Biochemist: A hairpin lysine, at the position where lipoyl domains carry their cofactor, marks one edge of this site. The target is a lipoyl-binding domain-containing protein: MSEVDFTLPQLAETLTEGTVTRWLKQPGDQVAEGEPLVEVETDKVNNQLESPVAGTLSEIVAPEGGTVPVGALLARLRTEKR

The starting binder is an antibody Fv: VH: QVQLQESGPGLVKPSETLSLTCTVSGFSLTSYIVHWVRQAPGKGLEWLGVILSSGKTFYNTPFTSRLTISVDTSKNQFSLKLSSVTAADTAVYYCAREDSIGRRHWGQGTLVTVSS VL: EIVLTQSPDFQSVTPKEKVTITCRASQSVGTALHWYQQKPDQSPKLLIKHATTLVSGIPSRFSGSGSGTDFTLTINSLEAEDAATYYCQQPFSNQRTFGQGTKLEIK

Here is the predicted structure of the unmutated complex.
């Protein structure tokens, strides 16, 4: 089993932070690669960030309503990929 | 230039509703994150809540039953309503905006006194 | 709720000295921690965002460090105008909190 860090990407060149508006999955949920996990508000555009791997959402680190910098850990995923 | 100005009655009676407005200019009302923060005389800063441009609100837990934060984009105003006030709600009330590049803009604050 | 505990509560300092203020979070906030300065009868002013990033227009004598639970604001050569109350603040959770504040006075 591998843990994969799911972080806030650089969505635009000038952005320094994002606010988590809604988690679309909960810890324990199975997720597919490319499946939307979380909505993040930066400018006035909501961005749905997608899972980079198939697996299980194991932990939400950045809760709804919080503002975190680019690169911050949002969640941990667990994959069975070898 | 971004400006925020709090306004409302300076005196509110116990058990009544405290109602404040934050009049804004210099930024788009389609792109905002606006907080309310208060400070009792001689005390520290206390976060009350936030409204996002999606319309979503988050409130500080002790206030969830008494607090409403809203926006009227046609008037360039954000509003705070705090019901059932007591003397413990006497404070300077601030509105504050953050933008997408992490800047913060604060109003100058308005004192609200809760007294009989 | 994430409690932020600052140290010290109060410090009397001499101009030109190095000043260090700490902020400890009750649980990890990563680097999501801000430092504010507030002078009497004024609104708070953001000094440092995201633990270490100096805000544009803030003098370079201010710096921030730390991550997780332990954070430090440093003023390398204190000036008289730096007499103020300093707050750390975490935006990490939907229950944003401030530290209790650190008051700096000039001797």
């Amino acid at each position: 089993m591998s843990e994969v860090d799911f972080t806030l990407p650089q969505l635009a060149e000038t952005l320094t932070e994002g606010t988590v508006t809604r988690w679309l999955k909960q810890p324990g949920d199975q997720v597919a690669e490319g499946e939307p996990l979380v909505e993040v508000e930066t400018d006035k555009v909501n961005n749905q960030l997608e899972s980079p791997v198939a697996g299980t959402l194991s932990e939400i680190v950045a809760p709804e309503g919080g503002t975190v910098p680019v690169g911050a850990l949002l969640a941990r995923l667990r994959t069975e990929k070898r | 230039q971004v400006q925020l100005q709090e306004s409302g009655p300076g005196l509110v009676k116990p058990s009544e509703t405290l109602s404040l407005t934050c009049t804004v200019s210099g930024f788009s009302l389609t792109s905002y994150i606006v907080h309310w923060v208060r400070q009792a005389p001689g005390k520290g800063l206390e976060w009350l809540g936030v409204i996002l441009s999606s319309g979503k609100t988050f409130y500080n837990t002790p206030f969830t039953s008494r607090l409403t934060i809203s926006v009227d984009t046609s008037k360039n105003q954000f509003s705070l309503k705090l019901s059932s006030v007591t003397a413990a709600d006497t404070a300077v009330y601030y509105c504050a905006r953050e933008d997408s590049i992490g800047r913060r803009h604060w109003g100058q604050g308005t004192l609200v006194t809760v007294s009989s | 709720e994430i409690v932020l505990t600052q140290s010290p509560d109060f410090q009397s300092v001499t101009p030109k000295e190095k000043v260090t203020i700490t902020c400890r979070a009750s649980q990890s906030v990563g680097t999501a921690l801000h430092w504010y300065q507030q002078k009497p009868d004024q609104s708070p002013k953001l000094l440092i965002k995201h633990a270490t990033t100096l805000v544009s227009g803030i003098p370079s004598r201010f710096s921030g460090s730390g991550s997780g639970t332990d954070f430090t604001l440093t003023i390398n050569s204190l000036e008289a105008e730096d007499a103020a109350t300093y707050y750390c603040q975490q935006p990490f959770s939907n229950q944003r909190t401030f530290g209790q504040g650190t008051k700096l006075e000039i001797k």

Structural biologist: Every structure and binding outcome here is computed, not measured. Numbering is sequential along each chain. I call antibody residues heavy or light; all others belong to the target.

Biochemist: What does heavy T30->S + heavy K56->R do?

Structural biologist: It comes out ahead in the prediction and becomes the parent, the design later mutants build on. In CDR-H2, arginine keeps lysine's hydrogen bond to the T21 backbone and its salt bridge with E64. In CDR-H1, serine gives up a faint contact with K44. Arginine's broader charged group may bridge its partners more easily, but neither mutation is tested alone.

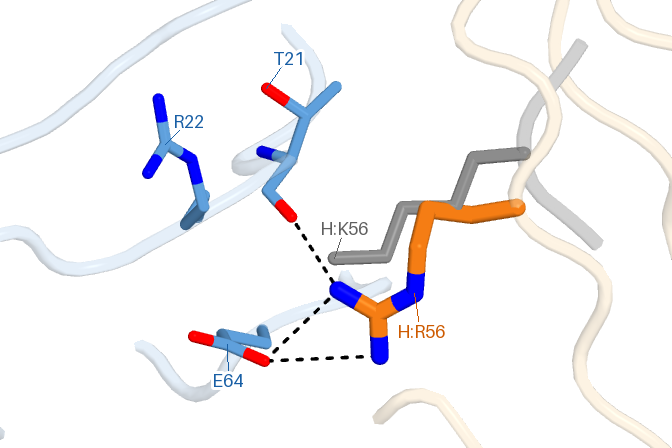
Heavy K56->R beside target T21, R22 and E64, with the old side chain gray, the new one orange and target residues blue. The close-ups each come from a single predicted structure, whose polar contacts are dashed; some don't hold up in repeat predictions, and the text doesn't count them.

Biochemist: And light N94->S, in CDR-L3?

Structural biologist: Predicted affinity rises, so this is the new parent. Both side chains rest against G65, and the contacts don't explain the gain.

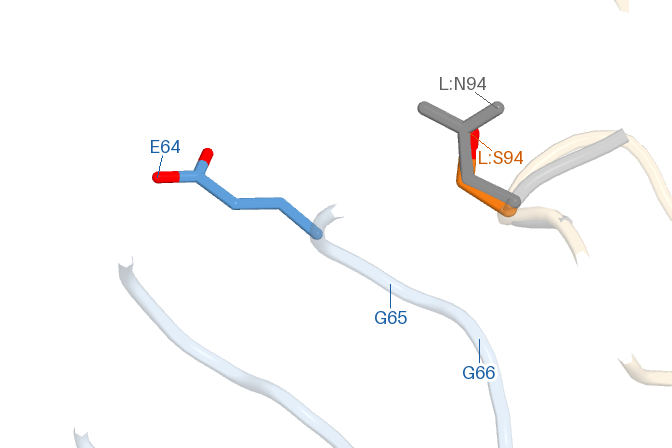
Light N94->S near target E64, G65 and G66.

Biochemist: How about light A32->V + light S94->E?

Structural biologist: It scores far below the parent. In CDR-L1, alanine only grazes T67 and P69, whereas valine presses against V68. Glutamate still meets G65. Despite new heavy-chain contacts with E41 and T42, light F92 loses V61 and heavy F58 loses E64. Crowding by valine or repulsion between glutamate and E64 could be responsible.

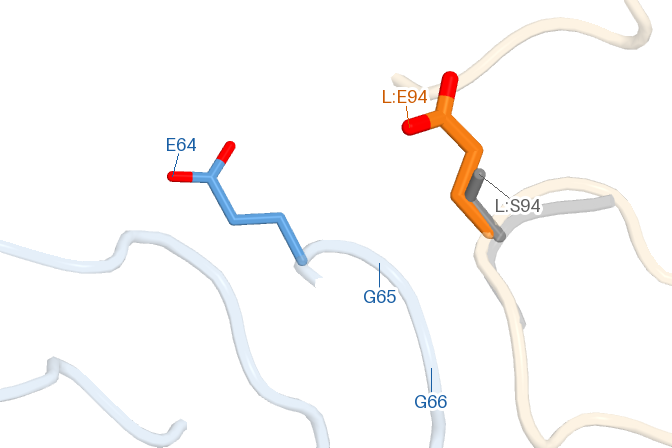
Light S94->E near target E64, G65 and G66.

Biochemist: What happens with light S93->D + light S94->L?

Structural biologist: The prediction is about level, so the parent stays. Aspartate skims P63, G65 and G66 as serine does, and leucine keeps the G65 contact. Heavy R56 and heavy F58 lose their hold on E64 while CDR-H2 rearranges around E41, perhaps compensating.

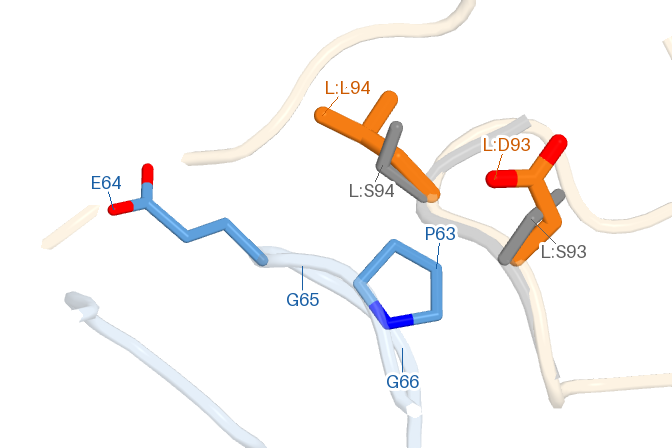
Light S93->D + light S94->L with target P63, E64, G65 and G66.

Biochemist: And heavy S54->R, in CDR-H2?

Structural biologist: Predicted affinity is essentially unchanged, and the mutation is left out. Serine brushes T21 and E41; arginine brushes N46 instead. It finds no salt bridge, which may be why the added charge earns nothing.

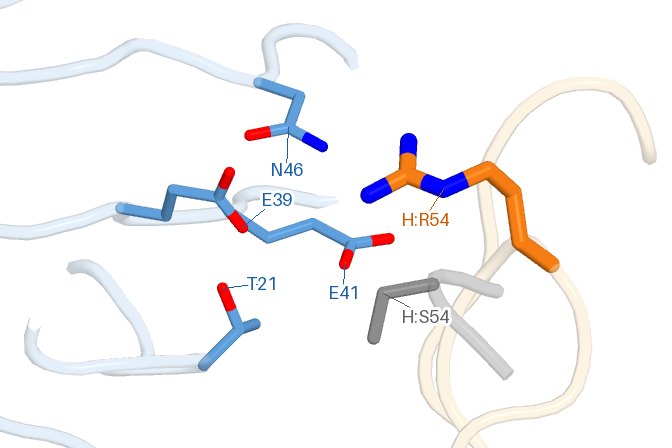
Heavy S54->R among target T21, E39, E41 and N46.

Biochemist: How does heavy R56->S + light F92->I fare?

Structural biologist: It is predicted to impair binding severely. Short serine loses both the T21 hydrogen bond and the E64 salt bridge. In CDR-L3, phenylalanine covers a hydrophobic patch of V61, A62, P63 and V68, where isoleucine makes only glancing contact. Either loss could matter.

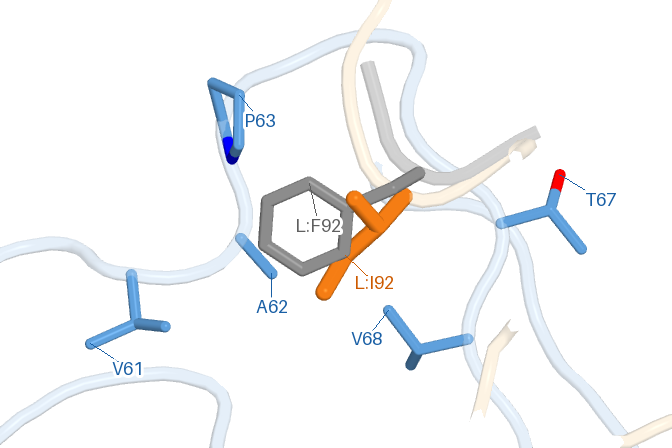
Light F92->I with target V61, A62, P63, T67 and V68.

Biochemist: What about heavy R56->K + light F92->I?

Structural biologist: This also comes out far behind in the prediction. Lysine preserves the bonds to T21 and E64, but isoleucine holds only V68 of the patch. That points toward the missing aromatic ring, whose broad face a branched side chain cannot reproduce, though lysine may share the cost.

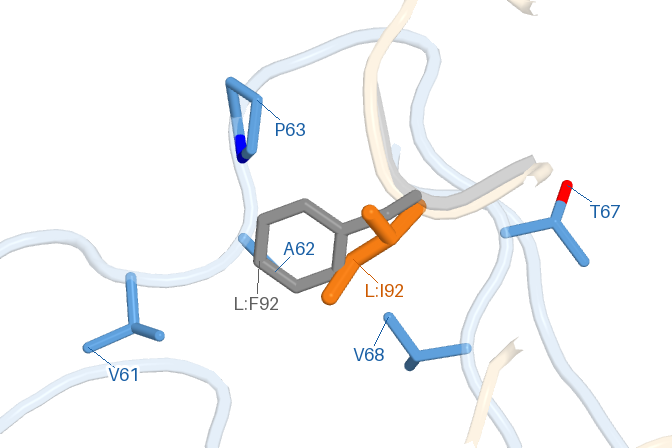
Light F92->I beside target V61, A62, P63, T67 and V68.

Biochemist: And heavy E98->Q + light R96->H?

Structural biologist: It scores about even with the parent, which stays. In CDR-H3, glutamine removes a negative charge near E17, keeps a hydrogen bond to T67 and adds one to T19. In CDR-L3, histidine retains arginine's bond to the G65 backbone but loses the one to T67. A gain and a loss may cancel.

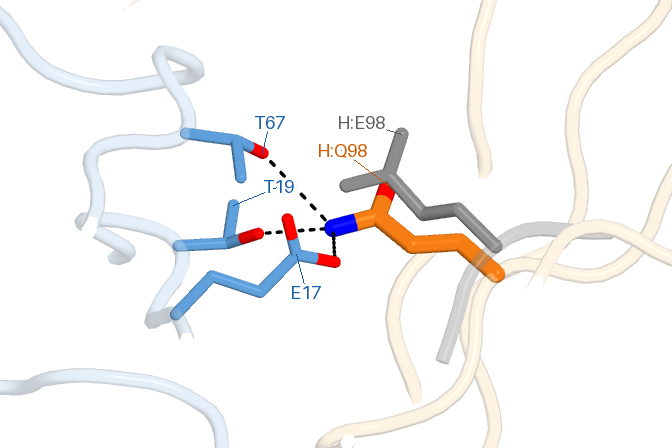
Heavy E98->Q near target E17, T19 and T67.

Biochemist: What does light A32->L do on its own?

Structural biologist: Predicted affinity falls sharply. Leucine reaches V68, where alanine merely sits near T67 and P69, and light F92 comes away from V61 and A62. New heavy-chain contacts with E41 and T42 don't rescue it. As valine also suggests, bulk here seems to unseat the phenylalanine.

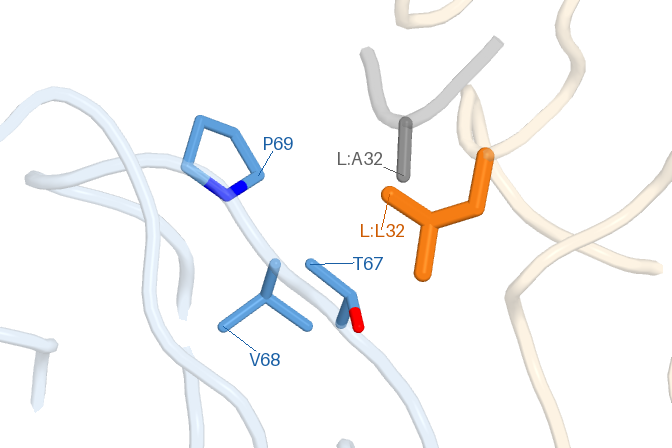
Light A32->L beside target T67, V68 and P69.

Biochemist: How about heavy F58->R + light H50->M?

Structural biologist: The mutant scores far below the parent. In CDR-H2, arginine trades the ring's contact with E64 and G65 for a hydrogen bond to the T21 backbone. Heavy R56 loses its salt bridge and lies near the like-charged R22. In CDR-L2, methionine lies along E17, T67, V68 and P69 but lacks histidine's hydrogen bond to E17. Either disturbance could explain the drop.

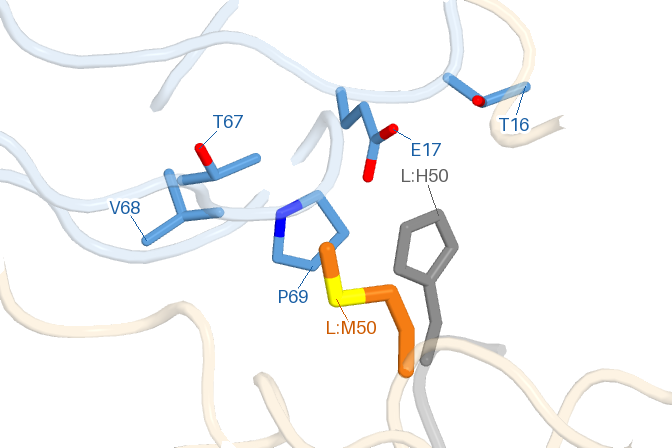
Light H50->M with target T16, E17, T67, V68 and P69.

Biochemist: And heavy L52->I?

Structural biologist: It roughly ties in the prediction, so leucine stays. This CDR-H2 side chain shifts from T19 to T21, apparently exchanging one threonine contact for a comparable one.

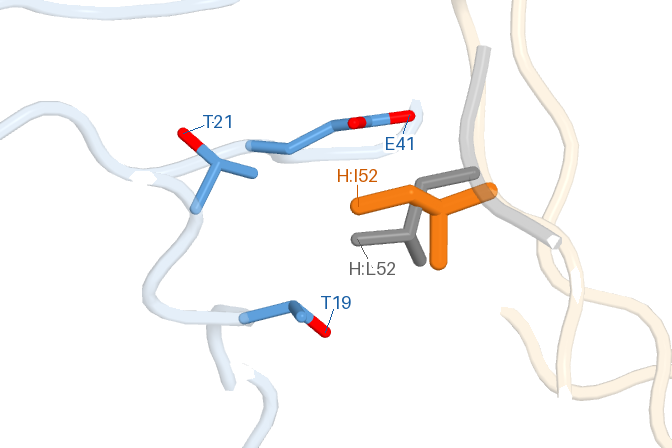
Heavy L52->I near target T19, T21 and E41.

Biochemist: What comes of heavy G102->T + light F92->M?

Structural biologist: It is predicted to impair binding. In CDR-H3, glycine's backbone hydrogen bond to T16 disappears, and its neighbours lose contacts with T14, E17 and T42. Methionine keeps only V61 of phenylalanine's patch. Threonine may restrict a loop shape that glycine allows, but the two effects can't be separated.

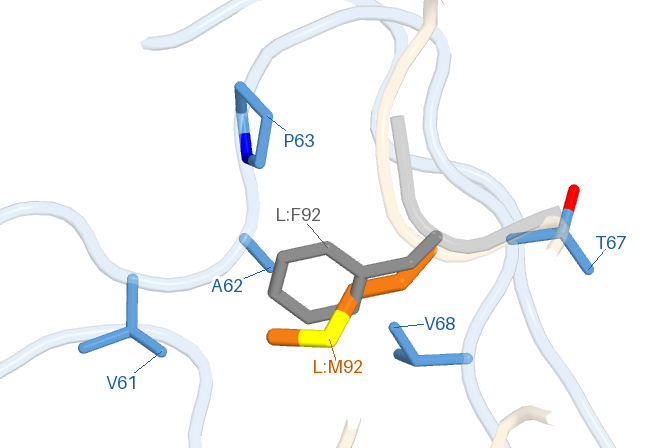
Light F92->M with target V61, A62, P63, T67 and V68.

Biochemist: What about heavy S31->E + light K49->Y?

Structural biologist: It scores above the parent and replaces it. In CDR-H1, serine's hydrogen bond to the T42 backbone gives way to a loose approach by glutamate to D43 and K44. The framework tyrosine grazes T16, as lysine does, and heavy I101 loses a backbone bond to T16. The contacts don't account for the gain. Attraction to K44 is conceivable, though no salt bridge appears.

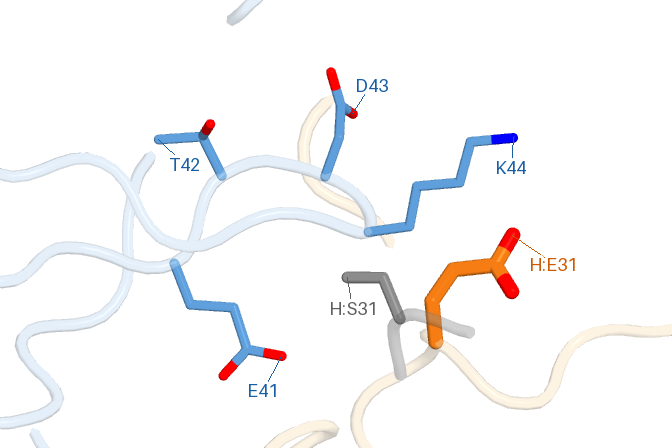
Heavy S31->E beside target E41, T42, D43 and K44.

Biochemist: And heavy F58->H + light A32->D?

Structural biologist: Predicted affinity falls steeply, and the mutant can't be placed reliably on the target, so its contacts are unknown. In the parent, phenylalanine lies against E64 and G65, and alanine is close to T67 and P69. Putting a charge in alanine's small space might be costly, but that is conjecture.

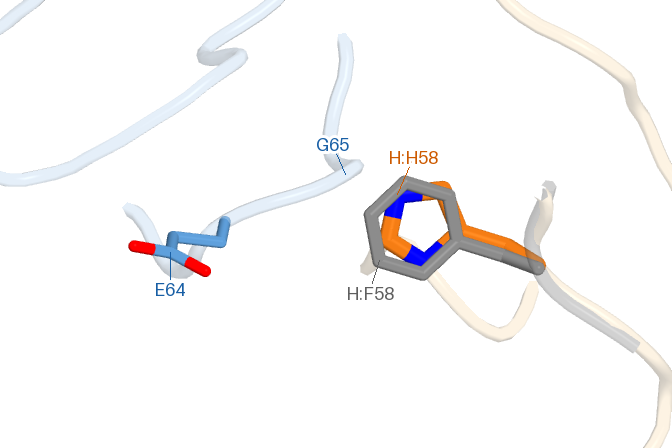
Heavy F58->H near target E64 and G65, with the mutant laid onto the parent's pose.

Biochemist: How does heavy R56->S + heavy F58->H do?

Structural biologist: It comes out behind in the prediction. Serine gives up arginine's bonds to T21 and E64, while histidine keeps G65 but loses E64. Releasing E64 from both positions plausibly contributes.

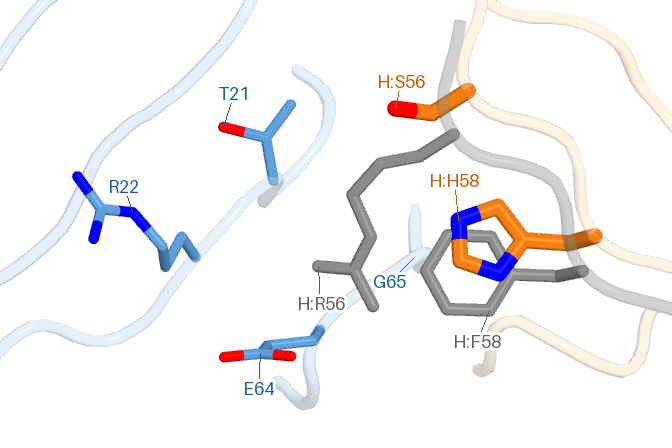
Heavy R56->S + heavy F58->H with target T21, R22, E64 and G65.

Biochemist: Which design is best overall?

Structural biologist: The one carrying heavy T30->S + heavy S31->E + heavy K56->R + light K49->Y + light N94->S. It scores far above the start, with a confidently predicted interface: VH: QVQLQESGPGLVKPSETLSLTCTVSGFSLSEYIVHWVRQAPGKGLEWLGVILSSGRTFYNTPFTSRLTISVDTSKNQFSLKLSSVTAADTAVYYCAREDSIGRRHWGQGTLVTVSS VL: EIVLTQSPDFQSVTPKEKVTITCRASQSVGTALHWYQQKPDQSPKLLIYHATTLVSGIPSRFSGSGSGTDFTLTINSLEAEDAATYYCQQPFSSQRTFGQGTKLEIK

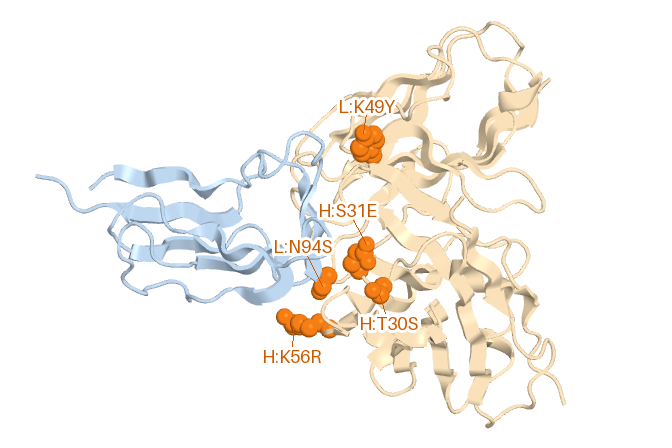
The final complex, with the target pale blue, the binder pale orange and side chains that differ from the start as orange spheres.

Biochemist: So what does this target want from a binder?

Structural biologist: The predictions favor an aromatic ring at light 92 over V61, A62, P63 and V68, with a small alanine at light 32 leaving it room. They favor a long positive side chain at heavy 56, reaching T21 and E64, beside phenylalanine at heavy 58. Apart from light 32, those preferences rest on paired mutations.

Polar partners hold the rest of the modelled interface: heavy R104 and light H50 meet E17, heavy S53 meets E41, heavy S100 meets T16 and D43, and light R96 and the light P91 backbone meet T67. Heavy 52 and heavy 54 tolerate the replacements tried, and serine is preferred to asparagine at light 94.

The predictions argue against enlarging light 32, removing either phenylalanine ring or shortening heavy 56. A new contact seems a poor trade when it pulls a neighbour off the hydrophobic patch.